# Fitting a helical minibinder to a hydrophobic nuclease surface

A surface rich in leucine, isoleucine and aromatic rings poses a chemical problem: a binder has to cover its nonpolar side chains while accommodating the charged groups around them. The target here, a PD-(D/E)XK nuclease family protein from Nostocaceae, presents such a site, built from helices and bordered by loops.

Target sequence: MSLFKNLLNLHSSSKPLEDFFTEIIAYFLSINTDILIDWLKYHSIISEENYININILTQKYYEPLDNHDYGSQPDIVIELTSETNTDVILIESKIAATEGDRQLQRYAEILSNLSYPKRRSLIYITRDYDPKESKKILPDSLCTKISFHQLRWYQFHSYLTKKDSDIFAK

The binder has 63 residues and meets the site with two helices.

Starting sequence: VSEEFEEFVERMAKEILKRSLERLGKSSTPEESREAYREERRDLEAFKRLVLRLAEREERRER

Structure prediction before any mutation:
Amino acid sequence: MSLFKNLLNLHSSSKPLEDFFTEIIAYFLSINTDILIDWLKYHSIISEENYININILTQKYYEPLDNHDYGSQPDIVIELTSETNTDVILIESKIAATEGDRQLQRYAEILSNLSYPKRRSLIYITRDYDPKESKKILPDSLCTKISFHQLRWYQFHSYLTKKDSDIFAK
Amino acid sequence: VSEEFEEFVERMAKEILKRSLERLGKSSTPEESREAYREERRDLEAFKRLVLRLAEREERRER
Repeated sequence: MSLFKNLLNLHSSSKPLEDFFTEIIAYFLSINTDILIDWLKYHSIISEENYININILTQKYYEPLDNHDYGSQPDIVIELTSETNTDVILIESKIAATEGDRQLQRYAEILSNLSYPKRRSLIYITRDYDPKESKKILPDSLCTKISFHQLRWYQFHSYLTKKDSDIFAK
Repeated sequence: VSEEFEEFVERMAKEILKRSLERLGKSSTPEESREAYREERRDLEAFKRLVLRLAEREERRER
């Protein structure tokens, strides 16, 4: 996947600057999948499992469900495939803005509607402090099917510096 | 054809990310966070302009 091509597509589509940051993050994770997996395990988002394929997507569009006014486009979609299962993670990243209209609840509903994943996770990672009530994001009907994780970007930076101070040399 | 440009863009992206994360690690007050955000925006705007200039040069060099 070409970062240059993805960035050109963002400009052609008049996407905001925050989407450019998202493409940079997705690119970094795509060339450092071992770090991605370790980070997800560190936060107990995934369990110990041998994944044979890791697919990282930006700009993936989901059609609106019956109760949605419009479709959804999570910042990053990660598909982790083992020999027998697929795990799906939706990530919403905020560095300047706050959550849009019911974004996290809509993403949870989309995740629950997917038939193929064995495990479903929703990550909300922000620059600024923006805590969410998990019960509003995952009502009782969804909380057994989906895990919700709130993280801060400074935690990601702290994780990277503890793991390897020279990680950007690659 | 554009391999050189792709590699340059990738190096700049890594530098942008490194700077962004360092700002997040150093910002301890609301004022510092606001300044870090302004610097972040400046870096992303400059990066966007660079990507566009490279795309225009590639189009002109196309056979």

All structures and outcomes here come from computation, and no affinity has been measured. Each trial modifies the best design so far and is compared with it.

## Helix 2 beside target F20

Trial 1 makes the change K48R, and predicted affinity is higher. The binder's lysine lies against target F20, while arginine reaches target L17 as well. Its broad, flat guanidinium group may cover more surface while keeping the positive charge. Elsewhere, binder E40 gains a salt bridge to target R127. K48R is carried forward.

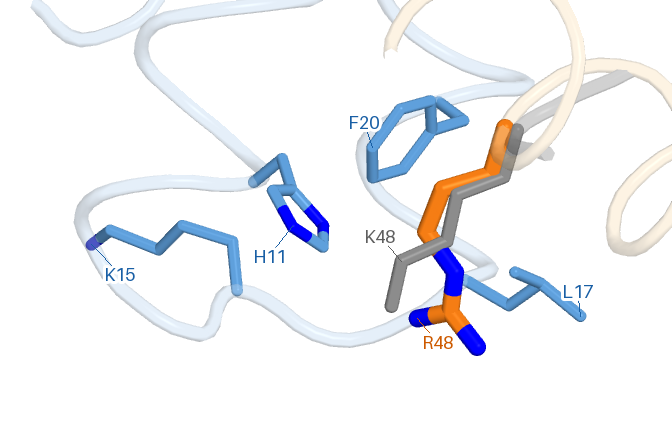
K48R near target H11, K15, L17 and F20, with the old side chain gray, the new one orange and target residues blue. Dashes in these pictures mark polar contacts in a single prediction; the text counts only contacts that most of the models share.

With R48Y in trial 2, computed binding goes down sharply. Tyrosine still touches target F20 and forms a hydrogen bond to the backbone of target H11, but it gives up target L17. The E40 salt bridge also disappears, as does the contact between binder L44 and target F21. A rigid ring may fit here less easily than a flexible chain. R48 stays.

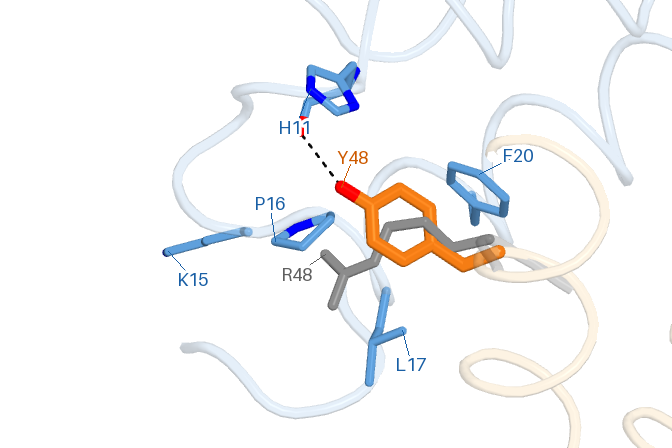
R48Y with target H11, K15, P16, L17 and F20.

## Helix 1 and the loop-side edge

Trial 3 combines K18W/Y37I, and the design is predicted to bind much more weakly. On helix 1, tryptophan keeps the lysine's contact with target F168 and adds target H157. On helix 2, isoleucine retains target R127 but loses the tyrosine's reach to target I95 and A96. The E40 salt bridge and some helix 1 packing go too. Either change could be responsible, and neither is kept.

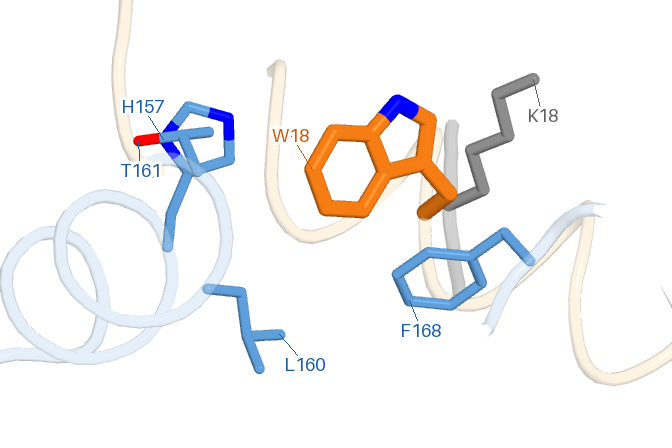
K18W with target H157, L160, T161 and F168.

K14L, in trial 4, is expected to enhance affinity. The binder's lysine only grazes this part of helix 1's footprint, whereas leucine settles against target Y27, F28 and I31. A nonpolar side chain probably suits that cluster better than a charged one, enough to offset small contact losses at binder E6 and L21. K14L joins the best design so far.

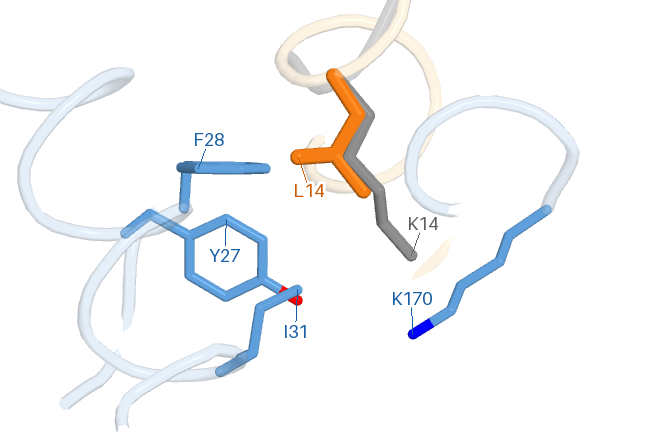
K14L with target Y27, F28, I31 and K170.

For L14I/S33P in trial 5, the predicted effect is strongly negative. Isoleucine keeps target Y27 and F28 but misses I31. Proline, on helix 2, removes the serine's hydrogen bond to target D128 and could also disturb the local backbone. The trial cannot separate these effects, and both changes are dropped.

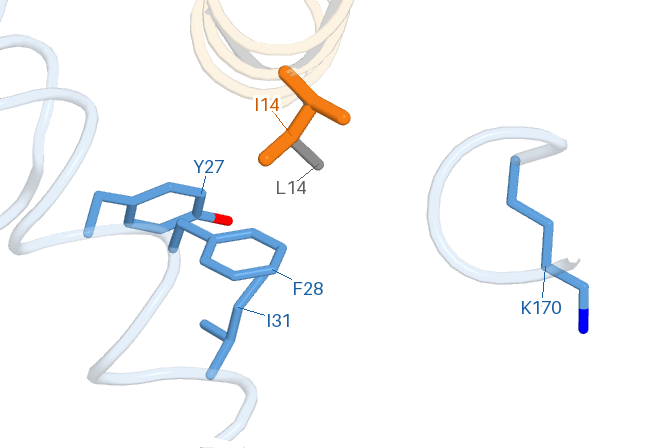
L14I with target Y27, F28, I31 and K170.

## The hydrophobic centre and its border

Trial 6 introduces L17K in the binder, and predicted affinity is far lower. This helix 1 leucine is surrounded by target F21, I24, I25, F28 and F168. With lysine there, the complex can no longer be modelled with confidence, so there are no new contacts to interpret. The likely problem is burying a charge in a nonpolar pocket. The leucine remains.

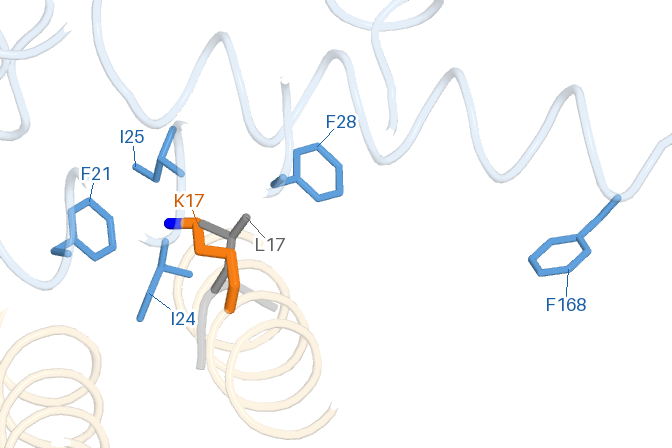
L17K with target F21, I24, I25, F28 and F168.

F47H, in trial 7, is expected to reduce affinity. Phenylalanine on helix 2 rests against target L7 and I24, while histidine only brushes them and target F20. Binder V9, I16 and R48 lose contacts too. The smaller, more polar ring seems a poorer match for this oily patch, and F47 is retained.

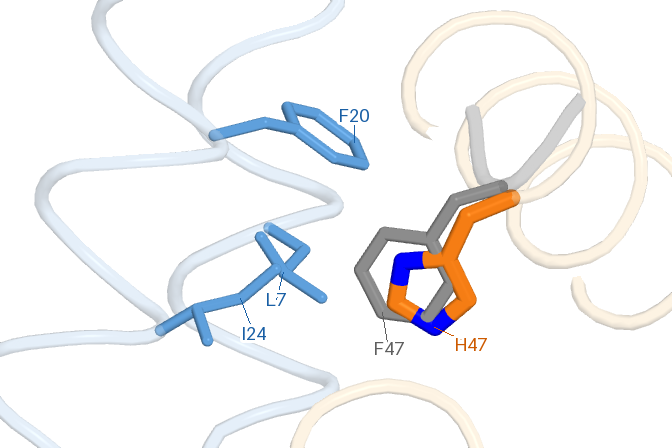
F47H with target L7, F20 and I24.

Trial 8 puts L14E into helix 1, and computed binding goes down. Glutamate makes only glancing contact with target Y27, I31 and I167, and binder L17 loses touch with target F21 and F168. Since lysine also falls short of leucine here, the position appears to prefer hydrocarbon to either charge. L14 stays.

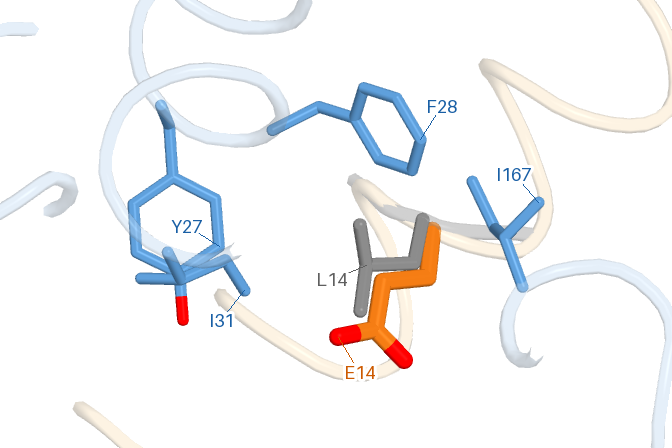
L14E with target Y27, F28, I31 and I167.

## Along the face of helix 2

Trial 9 pairs A36F/R57E, and the design is predicted to bind more tightly. Alanine hardly reaches target R127, but phenylalanine lies against both it and target I95, plausibly because a ring can cover nonpolar surface and sit alongside an arginine. Binder position 57 has no lasting target contact before or after. Binder V1 and E6 gain contacts near the target's N-terminus, while a few others are lost, including binder Y37 with target R127.

The new ring is the more visible explanation, but the charge reversal could also matter, and neither change is tested alone. Both are carried forward.

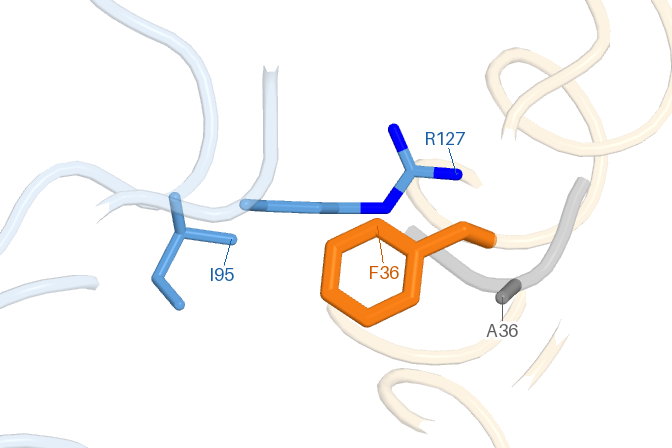
A36F with target I95 and R127.

After R41Y in trial 10, predicted affinity is about the same. Arginine and tyrosine both lean on target L17, so either seems to offer adequate surface. Binder F47 gains contact with target F20, and binder R48 a hydrogen bond to the backbone of target H11, without a clear benefit. R41 is kept.

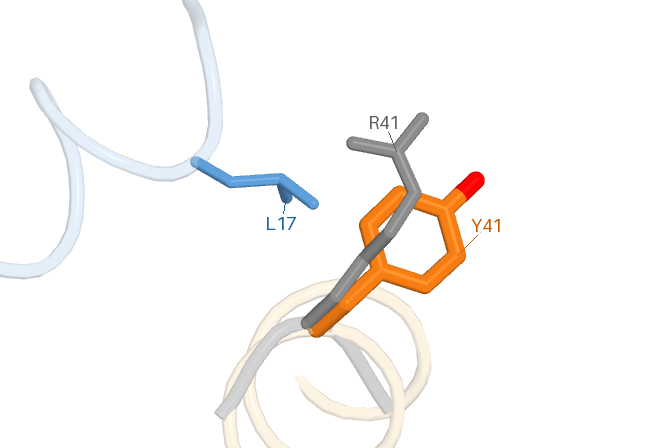
R41Y with target L17.

Trial 11 tries E40Q, and computed binding is essentially unchanged. In the best design so far, binder E40 merely skims target F21, and its earlier salt bridge is no longer evident. Glutamine skims the same ring, with small gains and losses elsewhere. The negative charge appears dispensable in this setting, though E40 stays.

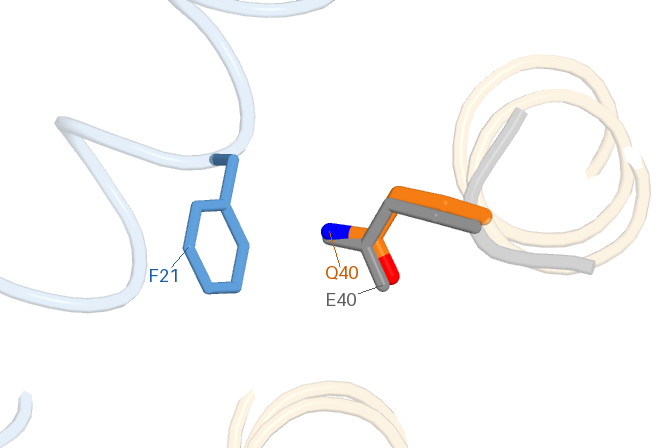
E40Q with target F21.

In trial 12, E40V is expected to reduce affinity substantially. Valine makes no steady contact with the target, and the distant binder residues V1 and E6 lose contacts with target K5 and S2. The faint contact at position 40 does not explain so large an effect. One possibility is that valine, which branches next to the backbone, supports the helix less well than glutamate or glutamine. The change is discarded.

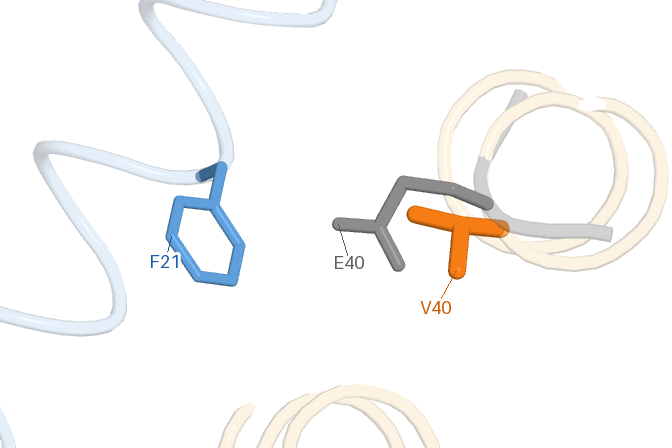
E40V with target F21.

For L52E in trial 13, the predicted effect is roughly neutral. Both side chains touch target H11, and binder F5 and E6 pick up contacts with target F4. Position 52 probably lies near enough to solvent for a carboxylate to stay hydrated. The best design so far keeps L52.

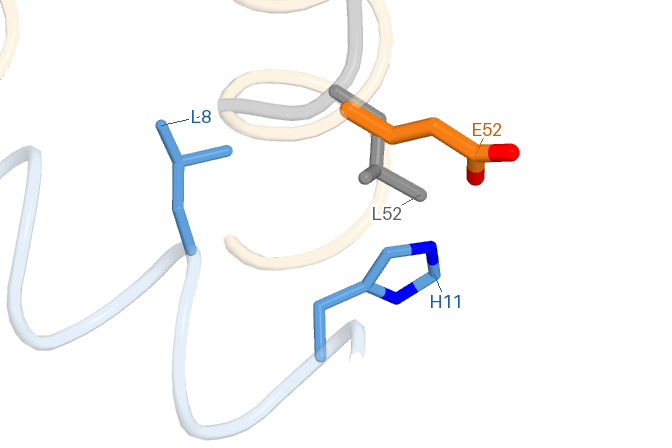
L52E with target L8 and H11.

Trial 14 makes the change L44D, and the binder is predicted to bind far more weakly. Leucine covers target L17 and F21. Aspartate touches target P16, L17 and F20 but leaves F21, and binder V1 and E6 lose contacts. Proximity is probably little help when it puts a short, charged side chain among nonpolar groups. L44 remains.

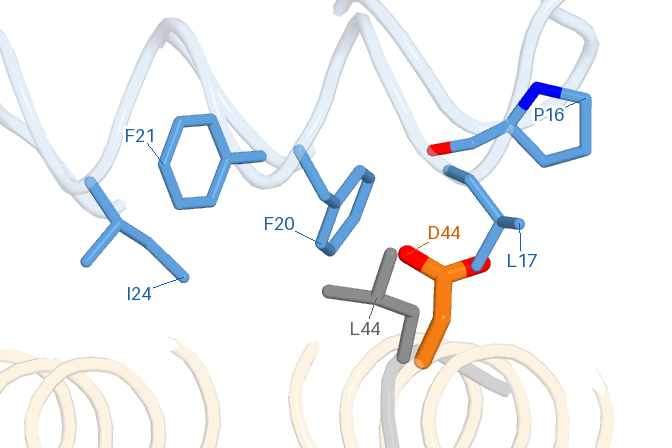
L44D with target P16, L17, F20 and F21.

## The flanks of the site

With L14V in trial 15, predicted affinity is lower. Valine loses the leucine's contacts with target Y27, F28 and I31 and only grazes target F168. Being nonpolar is apparently not enough at this helix 1 position: the side chain also needs the length and shape to reach the cluster. Leucine is retained.

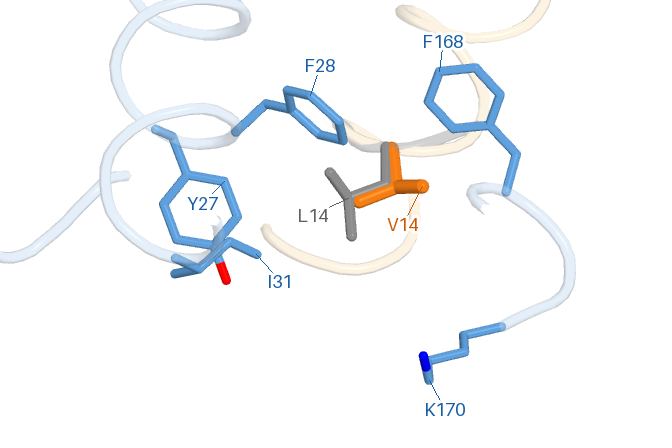
L14V with target Y27, F28, I31, F168 and K170.

Trial 16 combines S20T/Y37S, and computed binding goes down steeply. Threonine on helix 1 preserves the serine's contact with target F21. At binder position 37, tyrosine touches target A96 and forms hydrogen bonds to target D128 and the backbone of target I95, all of which the short serine loses. Binder E6 also loses its backbone hydrogen bonds to target L3 and F4. Removing the tyrosine is a plausible cause, but S20T may contribute. Neither change is kept.

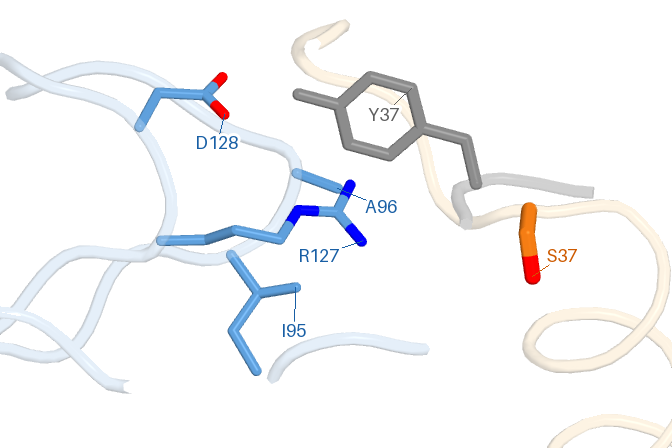
Y37S with target I95, A96, R127 and D128.

## What this target asks of a binder

The best design overall comes from trial 9 and carries K14L/A36F/K48R/R57E. It is predicted to bind much more tightly than the starting design, with a confidently modelled interface.

Final sequence: VSEEFEEFVERMALEILKRSLERLGKSSTPEESREFYREERRDLEAFRRLVLRLAEEEERRER

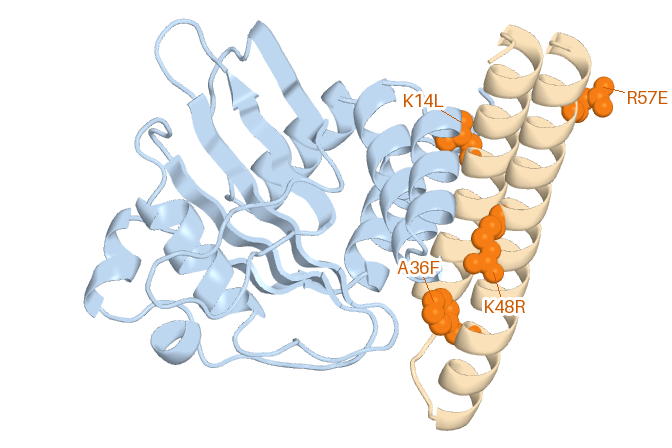
The final complex, with the target pale blue, the binder pale orange and side chains that differ from the start shown as orange spheres.

The predictions favor a nonpolar core. Binder L17 fills the pocket around target I24, I25, F28 and F168, binder L44 covers target L17 and F21, and binder F47 meets target L7 and I24. Binder position 14 does best with leucine, which reaches target Y27, F28 and I31. Binder V9, L21, L24 and V51 extend this surface in the model, though no trial tests them.

At the edges, the predictions favor arginine over lysine or tyrosine at binder position 48. They also favor designs with F36 and Y37 beside the target's I95 and R127 loops, although those positions are only changed alongside others. Binder position 41 tolerates tyrosine, 52 glutamate and 40 glutamine.

The changes to avoid, by these predictions, are charges at binder positions 14, 17 and 44, histidine at 47, and valine at 14 or 40.